# Mutational analysis of a minibinder against a bacterial DUF86 domain-containing protein

The target was a bacterial DUF86 domain-containing protein.

Target sequence: MPSRDWQLRVQDILQAAQDIEDFTADMTFEEFENNKMVVQSVFYNFVIIGEASNNIPDEIKMRDASIPWRIMGDMRNVMAHEYFQVSLRVVWQTVHRSLPPVITKLQDLIA

Starting binder sequence: MTDEEKKEAIREAMREYIKDINLTTDDHADKIVEELGLDRDDVLEVMEEVDEEASKKYDWANAA

A model of the two together, with the target as the first chain:
């Protein structure tokens, strides 16, 4: 039976991803970039996703290599408030293009 | 200034201004226009190109 520790990390990712989707629901990009609370909440939740992804063992990551574990882990550095490397447009596109398919795959992983 | 030199100068300026979470896209454009003395519509167009290039780099589908 796999350690429950990695399942908790996947649940952390799923919760953070769901929070990002809830916070940005029914927003335009203009509304997003003008709402500092939402922007900071989205950044913080991507840091959570990256940190949790980096704490998942390689043997678990190999169970579904279609999940983009490396770039998810890199998001910690990208989204850290001290070292912004991307514009808010790119953050917005990550939320809407990249996040939903990964949520589905992670739900299947722990199902 | 060549188109490529203009694009690189705008990319460099964007790196500085995107660090400030309080700035919007229009704020970045205004600051880049002031810093570089370029046409605002040209700056906006290049900013979109830079953002689209970065979006492809961070597109999780391409990483899978």
């Amino acid at each position: 039976m796999p350690s429950r520790d990695w399942q908790l990390r996947v649940q952390d990712i799923l919760q953070a991803a769901q929070d990002i989707e809830d916070f940005t629901a029914d927003m335009t990009f203009e509304e997003f970039e003008n709402n500092k609370m939402v922007v900071q909440s989205v950044f913080y939740n991507f840091v959570i996703i990256g940190e949790a992804s980096n704490n998942i063992p390689d043997e678990i990551k190999m169970r579904d290599a279609s999940i983009p574990w490396r770039i998810m882990g890199d998001m910690r550095n990208v989204m850290a408030h001290e070292y912004f490397q991307v514009s808010l447009r790119v953050v917005w596109q990550t939320v809407h293009r990249s996040l939903p398919p990964v949520i589905t795959k992670l739900q299947d992983l722990i199902a | 200034m060549t188109d490529e030199e203009k694009k690189e100068a705008i990319r460099e300026a964007m790196r500085e201004y995107i660090k400030d979470i309080n700035l919007t896209t229009d704020d970045h454009a205004d600051k880049i226009v002031e810093e570089l003395g370029l046409d605002r519509d040209d700056v906006l167009e290049v900013m979109e190109e830079v953002d689209e290039e970065a979006s492809k780099k961070y597109d999780w589908a391409n990483a899978a």

All structures and binding effects described here were computed, not measured.

## I18T+Y58Q

In the starting binder, I18 on helix 1 lay against target Q85, V86 and S87, and Y58 on helix 3 against target I71, V78 and V86. Predicted affinity decreased with I18T+Y58Q, and the mutant could not be placed reliably on the target. Smaller, more polar side chains probably covered this largely nonpolar surface less well, although their effects were not separated.

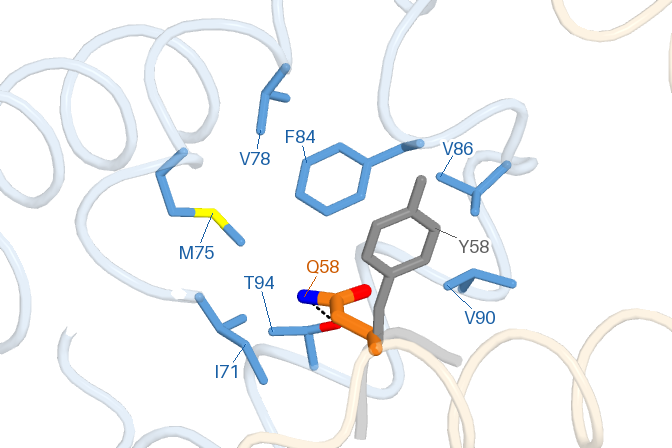
Binder Y58Q near target I71, V78 and V86, with the old side chain in gray, the new one in orange and target residues in blue. Only one of the repeated predictions is pictured each time, with dashes for its possible hydrogen bonds; the text goes by what most predictions agree on, which may be fewer bonds.

## E52I

E52I replaced a helix 3 glutamate that formed a salt bridge with target R97. Predicted affinity fell, and no dependable binding mode emerged. Isoleucine cannot pair with arginine's positive charge, and the starting interface may have relied on that attraction.

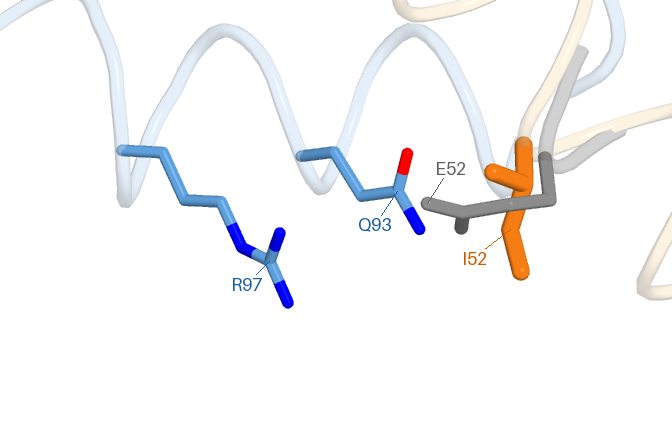
Binder E52I beside target Q93 and R97.

## I18A

I18A shortened the side chain facing target Q85, V86 and S87. Predicted affinity was essentially unchanged, so the starting sequence remained the working design. Binder A18 met target F84, Q85 and V86, while new hydrogen bonds joined the backbones of binder K19 and target F84, and linked binder Y58 to target E82. These may have offset the lost bulk.

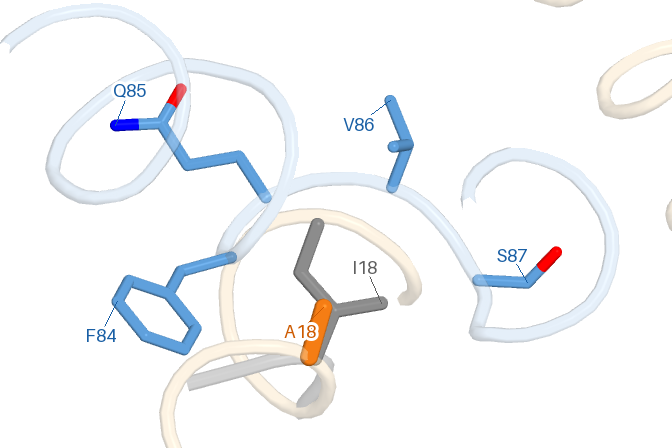
Binder I18A at target F84, Q85, V86 and S87.

## S55I+A63Y

This pair replaced binder S55 on helix 3, which hydrogen-bonded to target Q93, and binder A63 in the terminal loop, which touched target I71. Predicted affinity rose sharply, and the mutant became the working design.

Binder I55 rested against target V90 and Q93, and binder Y63 stayed on target I71. The larger side chains probably buried more nonpolar surface, though neither was tested alone. The gain came despite binder I18 losing contact with target Q85 and binder E52 losing its salt bridge, which was apparently dispensable in this background.

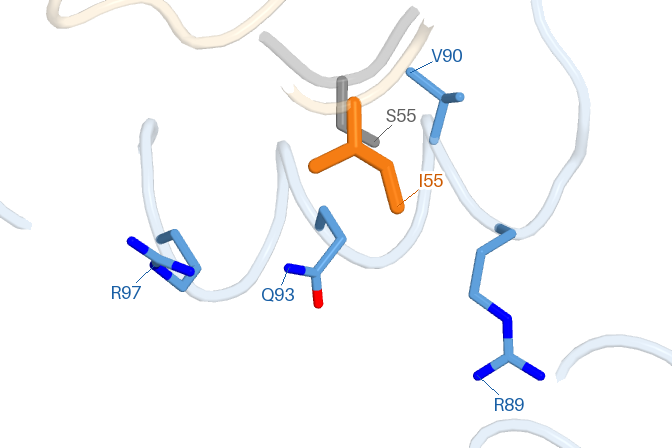
Binder S55I among target R89, V90, Q93 and R97.

## A54V

A54V enlarged a helix 3 residue that only grazed target V90. The result was a decrease in predicted affinity. Binder V54 made fuller contact with target V90, while binder Y58 left that residue and gained target I71. The branched valine may have competed with the tyrosine for space.

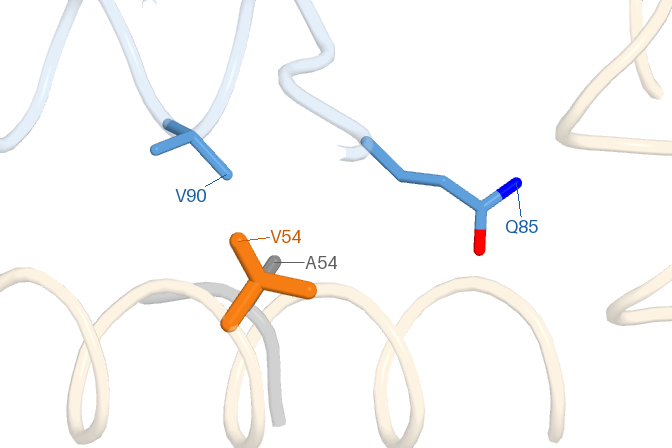
Binder A54V near target Q85 and V90.

## Y58F+D59G

Binder Y58 contacted target V78, V86 and V90 and hydrogen-bonded to target Q85, whereas binder D59 just brushed target S98. With Y58F+D59G, predicted affinity fell steeply and the binder's placement became uncertain. Phenylalanine lacks the hydroxyl for that hydrogen bond, and glycine may have loosened the loop carrying binder W60; either could have contributed.

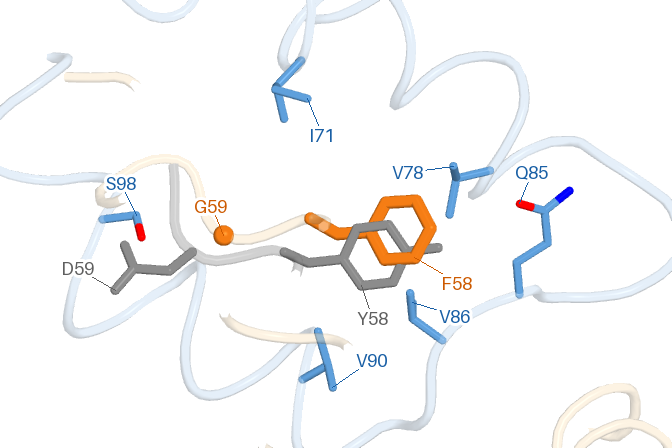
Binder Y58F+D59G with target V78, Q85, V86, V90 and S98.

## I18K+N22S+I55A+Y63A

Before these mutations, binder I18 touched target F84, V86 and S87, and binder N22 hydrogen-bonded to target K36. Binder I55 covered target V90 and Q93, and binder Y63 met target I71. A large decrease in predicted affinity followed, leaving no trustworthy model of the complex. Lost hydrophobic bulk was a plausible cause, but no single position could be blamed.

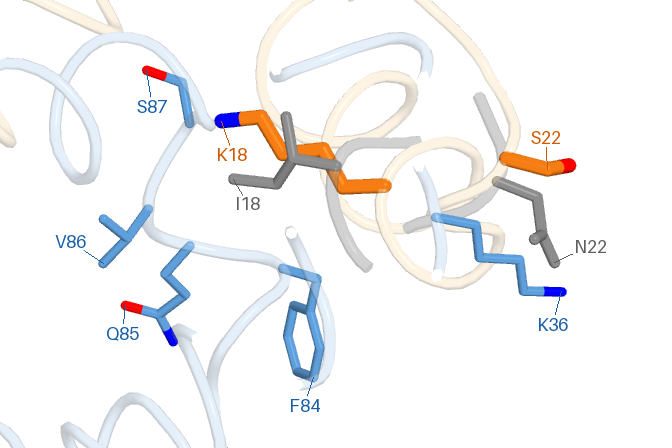
Binder I18K+N22S with target K36, F84, V86 and S87.

## M14Y

M14Y altered a helix 1 residue that had no persistent contact with the target. Predicted affinity increased, and the mutation was carried into the working design. Binder Y14 only skimmed target S87, while binder A54 gained contact with target V90. Such light contact did not readily explain the gain; a small shift in the binder's seating was one possibility.

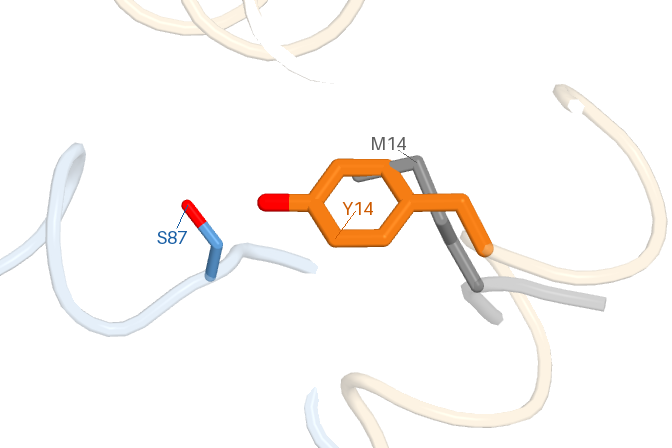
Binder M14Y near target S87.

## R15N+I18N+N22Y+H28Q

Of the binder residues replaced here, I18 lay on target V86 and S87 and N22 on target K36, while R15 (helix 1) and H28 (helix 2) had no lasting partners. Predicted affinity rose, and all four mutations entered the working design.

Binder N18 and Y22 kept their predecessors' partners, binder N15 grazed target Q85, and binder Q28 still made no stable contact. Binder A54 lost its contact with target V90. A tyrosine ring can lie along lysine's hydrocarbon chain, which may have helped at binder position 22, but that mutation was not isolated.

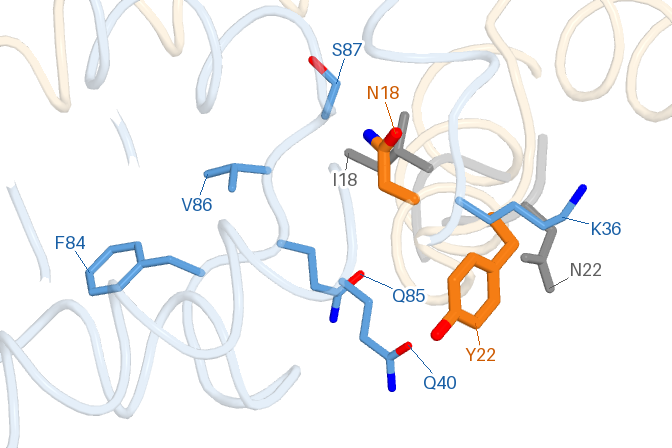
Binder I18N+N22Y with target K36, Q40, V86 and S87.

## Y58W

Y58W enlarged the binder ring that sat against target I71, V86 and V90. Predicted affinity held about level, and the working design kept tyrosine. Tryptophan preserved those contacts and also reached target V78, suggesting that this hydrophobic patch had room for a larger ring but gave little in return.

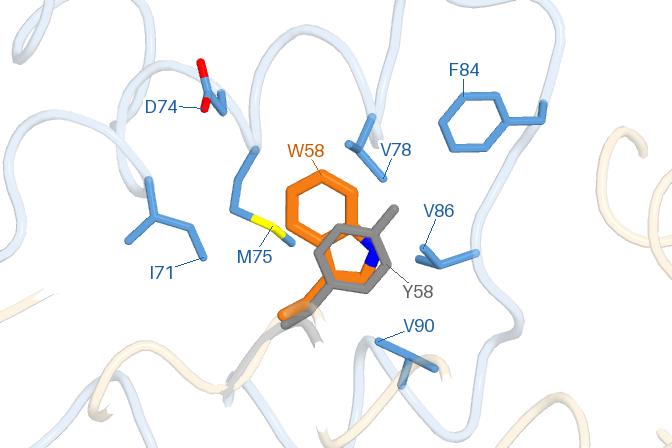
Binder Y58W among target I71, V78, V86 and V90.

## Y14M+K19A+Y22A+L23M

Binder Y14, K19 and L23 made glancing contacts with target S87, Q85 and L88, respectively, and binder Y22 leaned on target K36. Replacing all four caused predicted affinity to fall markedly.

Binder A22 scarcely reached target K36, and the other new residues touched the target only lightly, although binder I21 gained target Q40. Removal of the two tyrosines probably contributed, particularly as M14Y alone had been favorable.

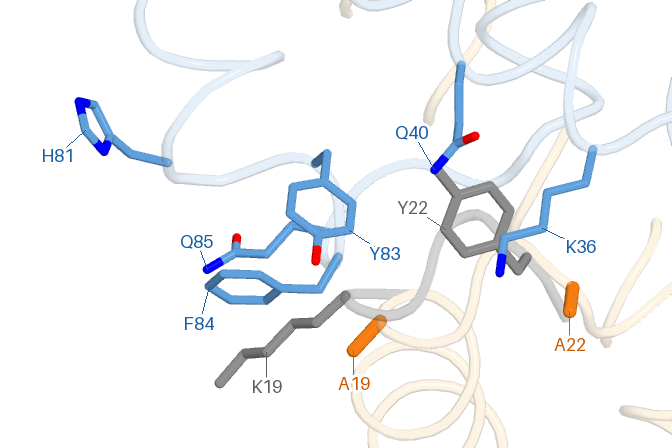
Binder K19A+Y22A with target K36, Y83, F84 and Q85.

## Y14L+N18S+L23K+Y58F

This mutant changed binder Y14 and L23, which brushed target S87 and L88, respectively. It also changed binder N18, on target V86 and S87, and binder Y58, on target I71, V86 and V90. Predicted affinity decreased greatly, and the bound arrangement was unresolved. Both mutants containing Y58F thus fared badly, hinting that a polar group on the ring mattered, but each carried other mutations.

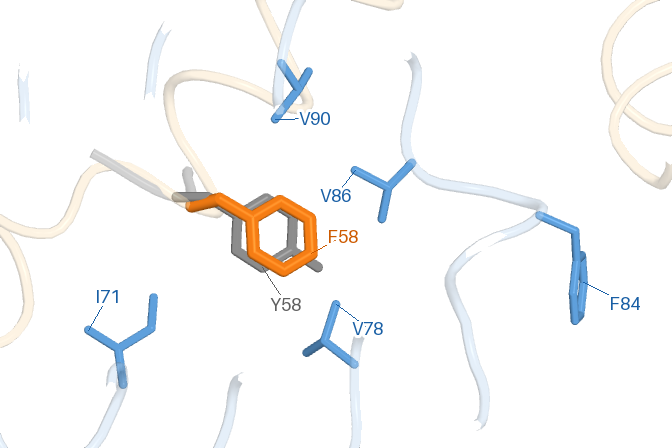
Binder Y58F among target I71, V78, F84, V86 and V90.

## N15Y+Y63A

N15Y+Y63A added a ring where binder N15 skimmed target Q85 and removed one where binder Y63 met target I71. Predicted affinity fell.

Binder Y15 made only marginal contact with target F84 and Q85, and binder A63 still reached target I71. Binder K19 gained target F84, and binder D51 and A54 replaced Y58 against target V90. Alanine probably shielded target I71 less fully, though an effect of N15Y could not be excluded.

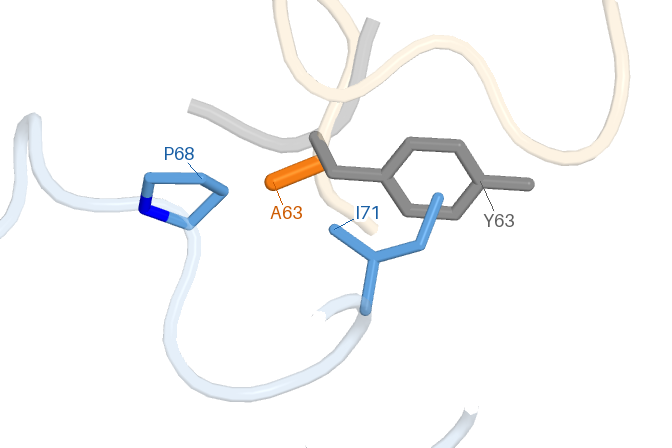
Binder Y63A beside target P68 and I71.

## K19R+T25S

Binder K19 lightly touched target Q85, and binder T25 on helix 2 hydrogen-bonded to target E33 through both backbone and side chain. K19R+T25S produced a steep fall in predicted affinity.

Binder S25 kept these hydrogen bonds, binder R19 settled against target Y83, and binder N18 lost target V86. Helix 1 may have shifted along the target loop, but the contacts did not account for so large an effect.

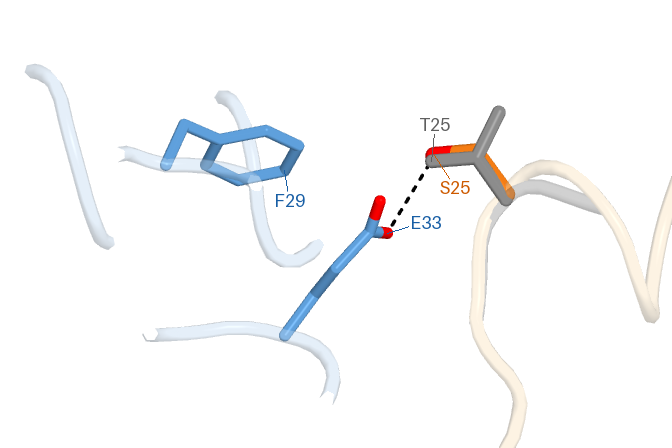
Binder T25S near target F29 and E33.

## W60V+Y63W

Binder W60 filled a pocket formed by target F46, P68, I71, M72, M75, T94, S98, L99 and V102, with a backbone hydrogen bond to target S98. Binder Y63 lay on target I71. Predicted affinity decreased sharply with W60V+Y63W.

Binder V60 made no sustained contact, while binder W63 took over much of the pocket without reaching target F46 or L99. Binder A64 also lost target S66. The pocket appeared to favor a large aromatic group, which was probably better placed from position 60.

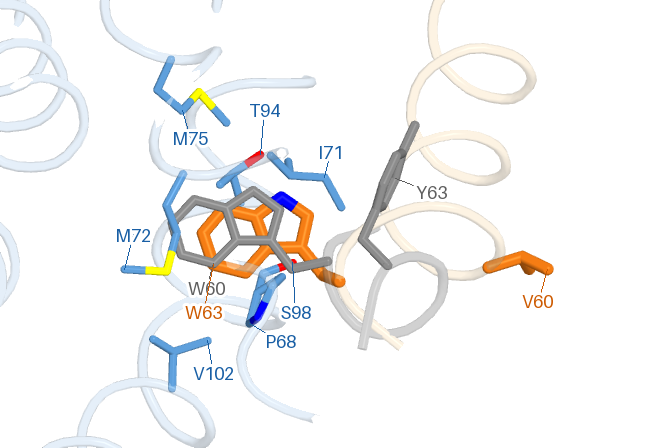
Binder W60V+Y63W with target P68, I71, M72, M75 and V102, the old binder superimposed on the new pose.

## N18T+Y22Q

This pair replaced binder N18, adjoining target V86 and S87, and binder Y22, adjoining target K36. Predicted affinity decreased. Binder T18 retained only target S87, while binder Q22 remained on target K36. Either the lost valine contact or the loss of the ring's broad face could have been responsible.

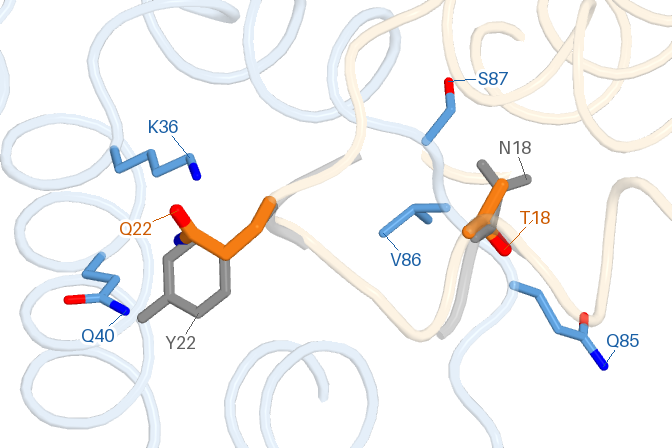
Binder N18T+Y22Q with target K36, V86 and S87.

## Y22N+Y63A

Y22N+Y63A restored the starting residues in place of the binder tyrosines on target K36 and I71. Predicted affinity fell by a wide margin.

Both smaller residues kept their partners, but binder W60 lost its backbone hydrogen bond to target S98, and target V90 met binder D51 and A54 instead of Y58. One or both tyrosines may therefore have helped to seat the wider interface.

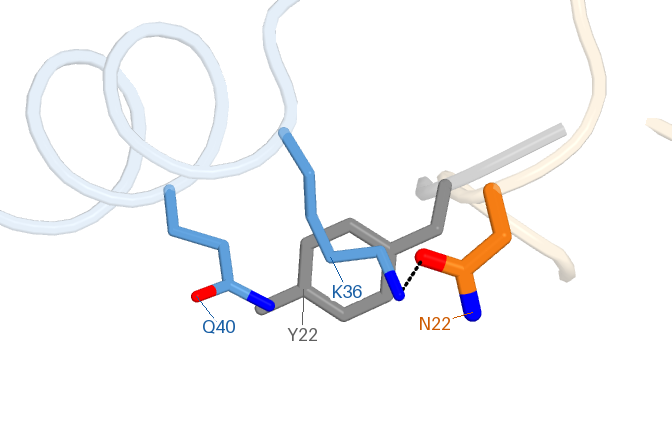
Binder Y22N beside target K36 and Q40.

## Final design: M14Y+R15N+I18N+N22Y+H28Q+S55I+A63Y

The best design combined S55I+A63Y, M14Y and R15N+I18N+N22Y+H28Q. Its predicted affinity was far above that of the starting binder, and its interface was modelled with confidence.

Final binder sequence: MTDEEKKEAIREAYNEYNKDIYLTTDDQADKIVEELGLDRDDVLEVMEEVDEEAIKKYDWANYA

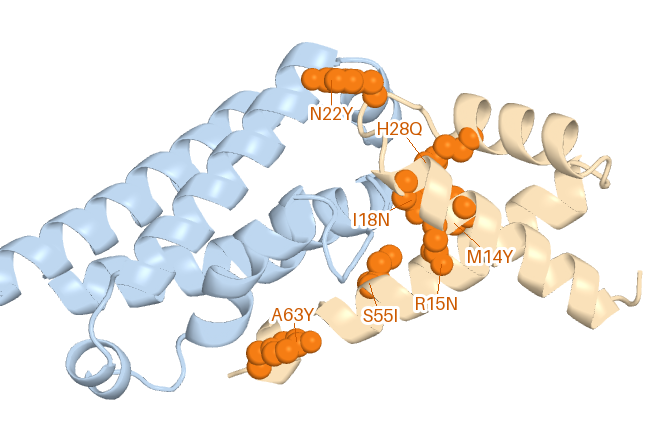
The final complex, with the target in pale blue, the binder in pale orange and side chains that differ from the start as orange spheres.

The predictions favored a binder with tryptophan at position 60, filling the hydrophobic pocket around target F46, M72, M75 and L99. Nearby, the preferred binder residues were tyrosine or tryptophan at 58, against target I71, V86 and V90, and the pair I55 and Y63, against target V90 and I71, respectively.

Elsewhere, the favored design placed binder I21 on target V39 and F43 and binder Y22 along target K36, with hydrogen bonds from binder T25 to target E33 and from binder D51 to target S87. Binder I21 and D51 were never varied. Tyrosine outperformed methionine at binder position 14, while position 18 accepted alanine or, alongside other mutations, asparagine.

The predictions argued against valine at binder position 54 and, in the starting background, isoleucine at 52. Combined mutants also cautioned against moving the binder's tryptophan from 60 to 63, shrinking Y22 or Y63, placing glutamine or phenylalanine at 58, and introducing the seemingly conservative K19R+T25S.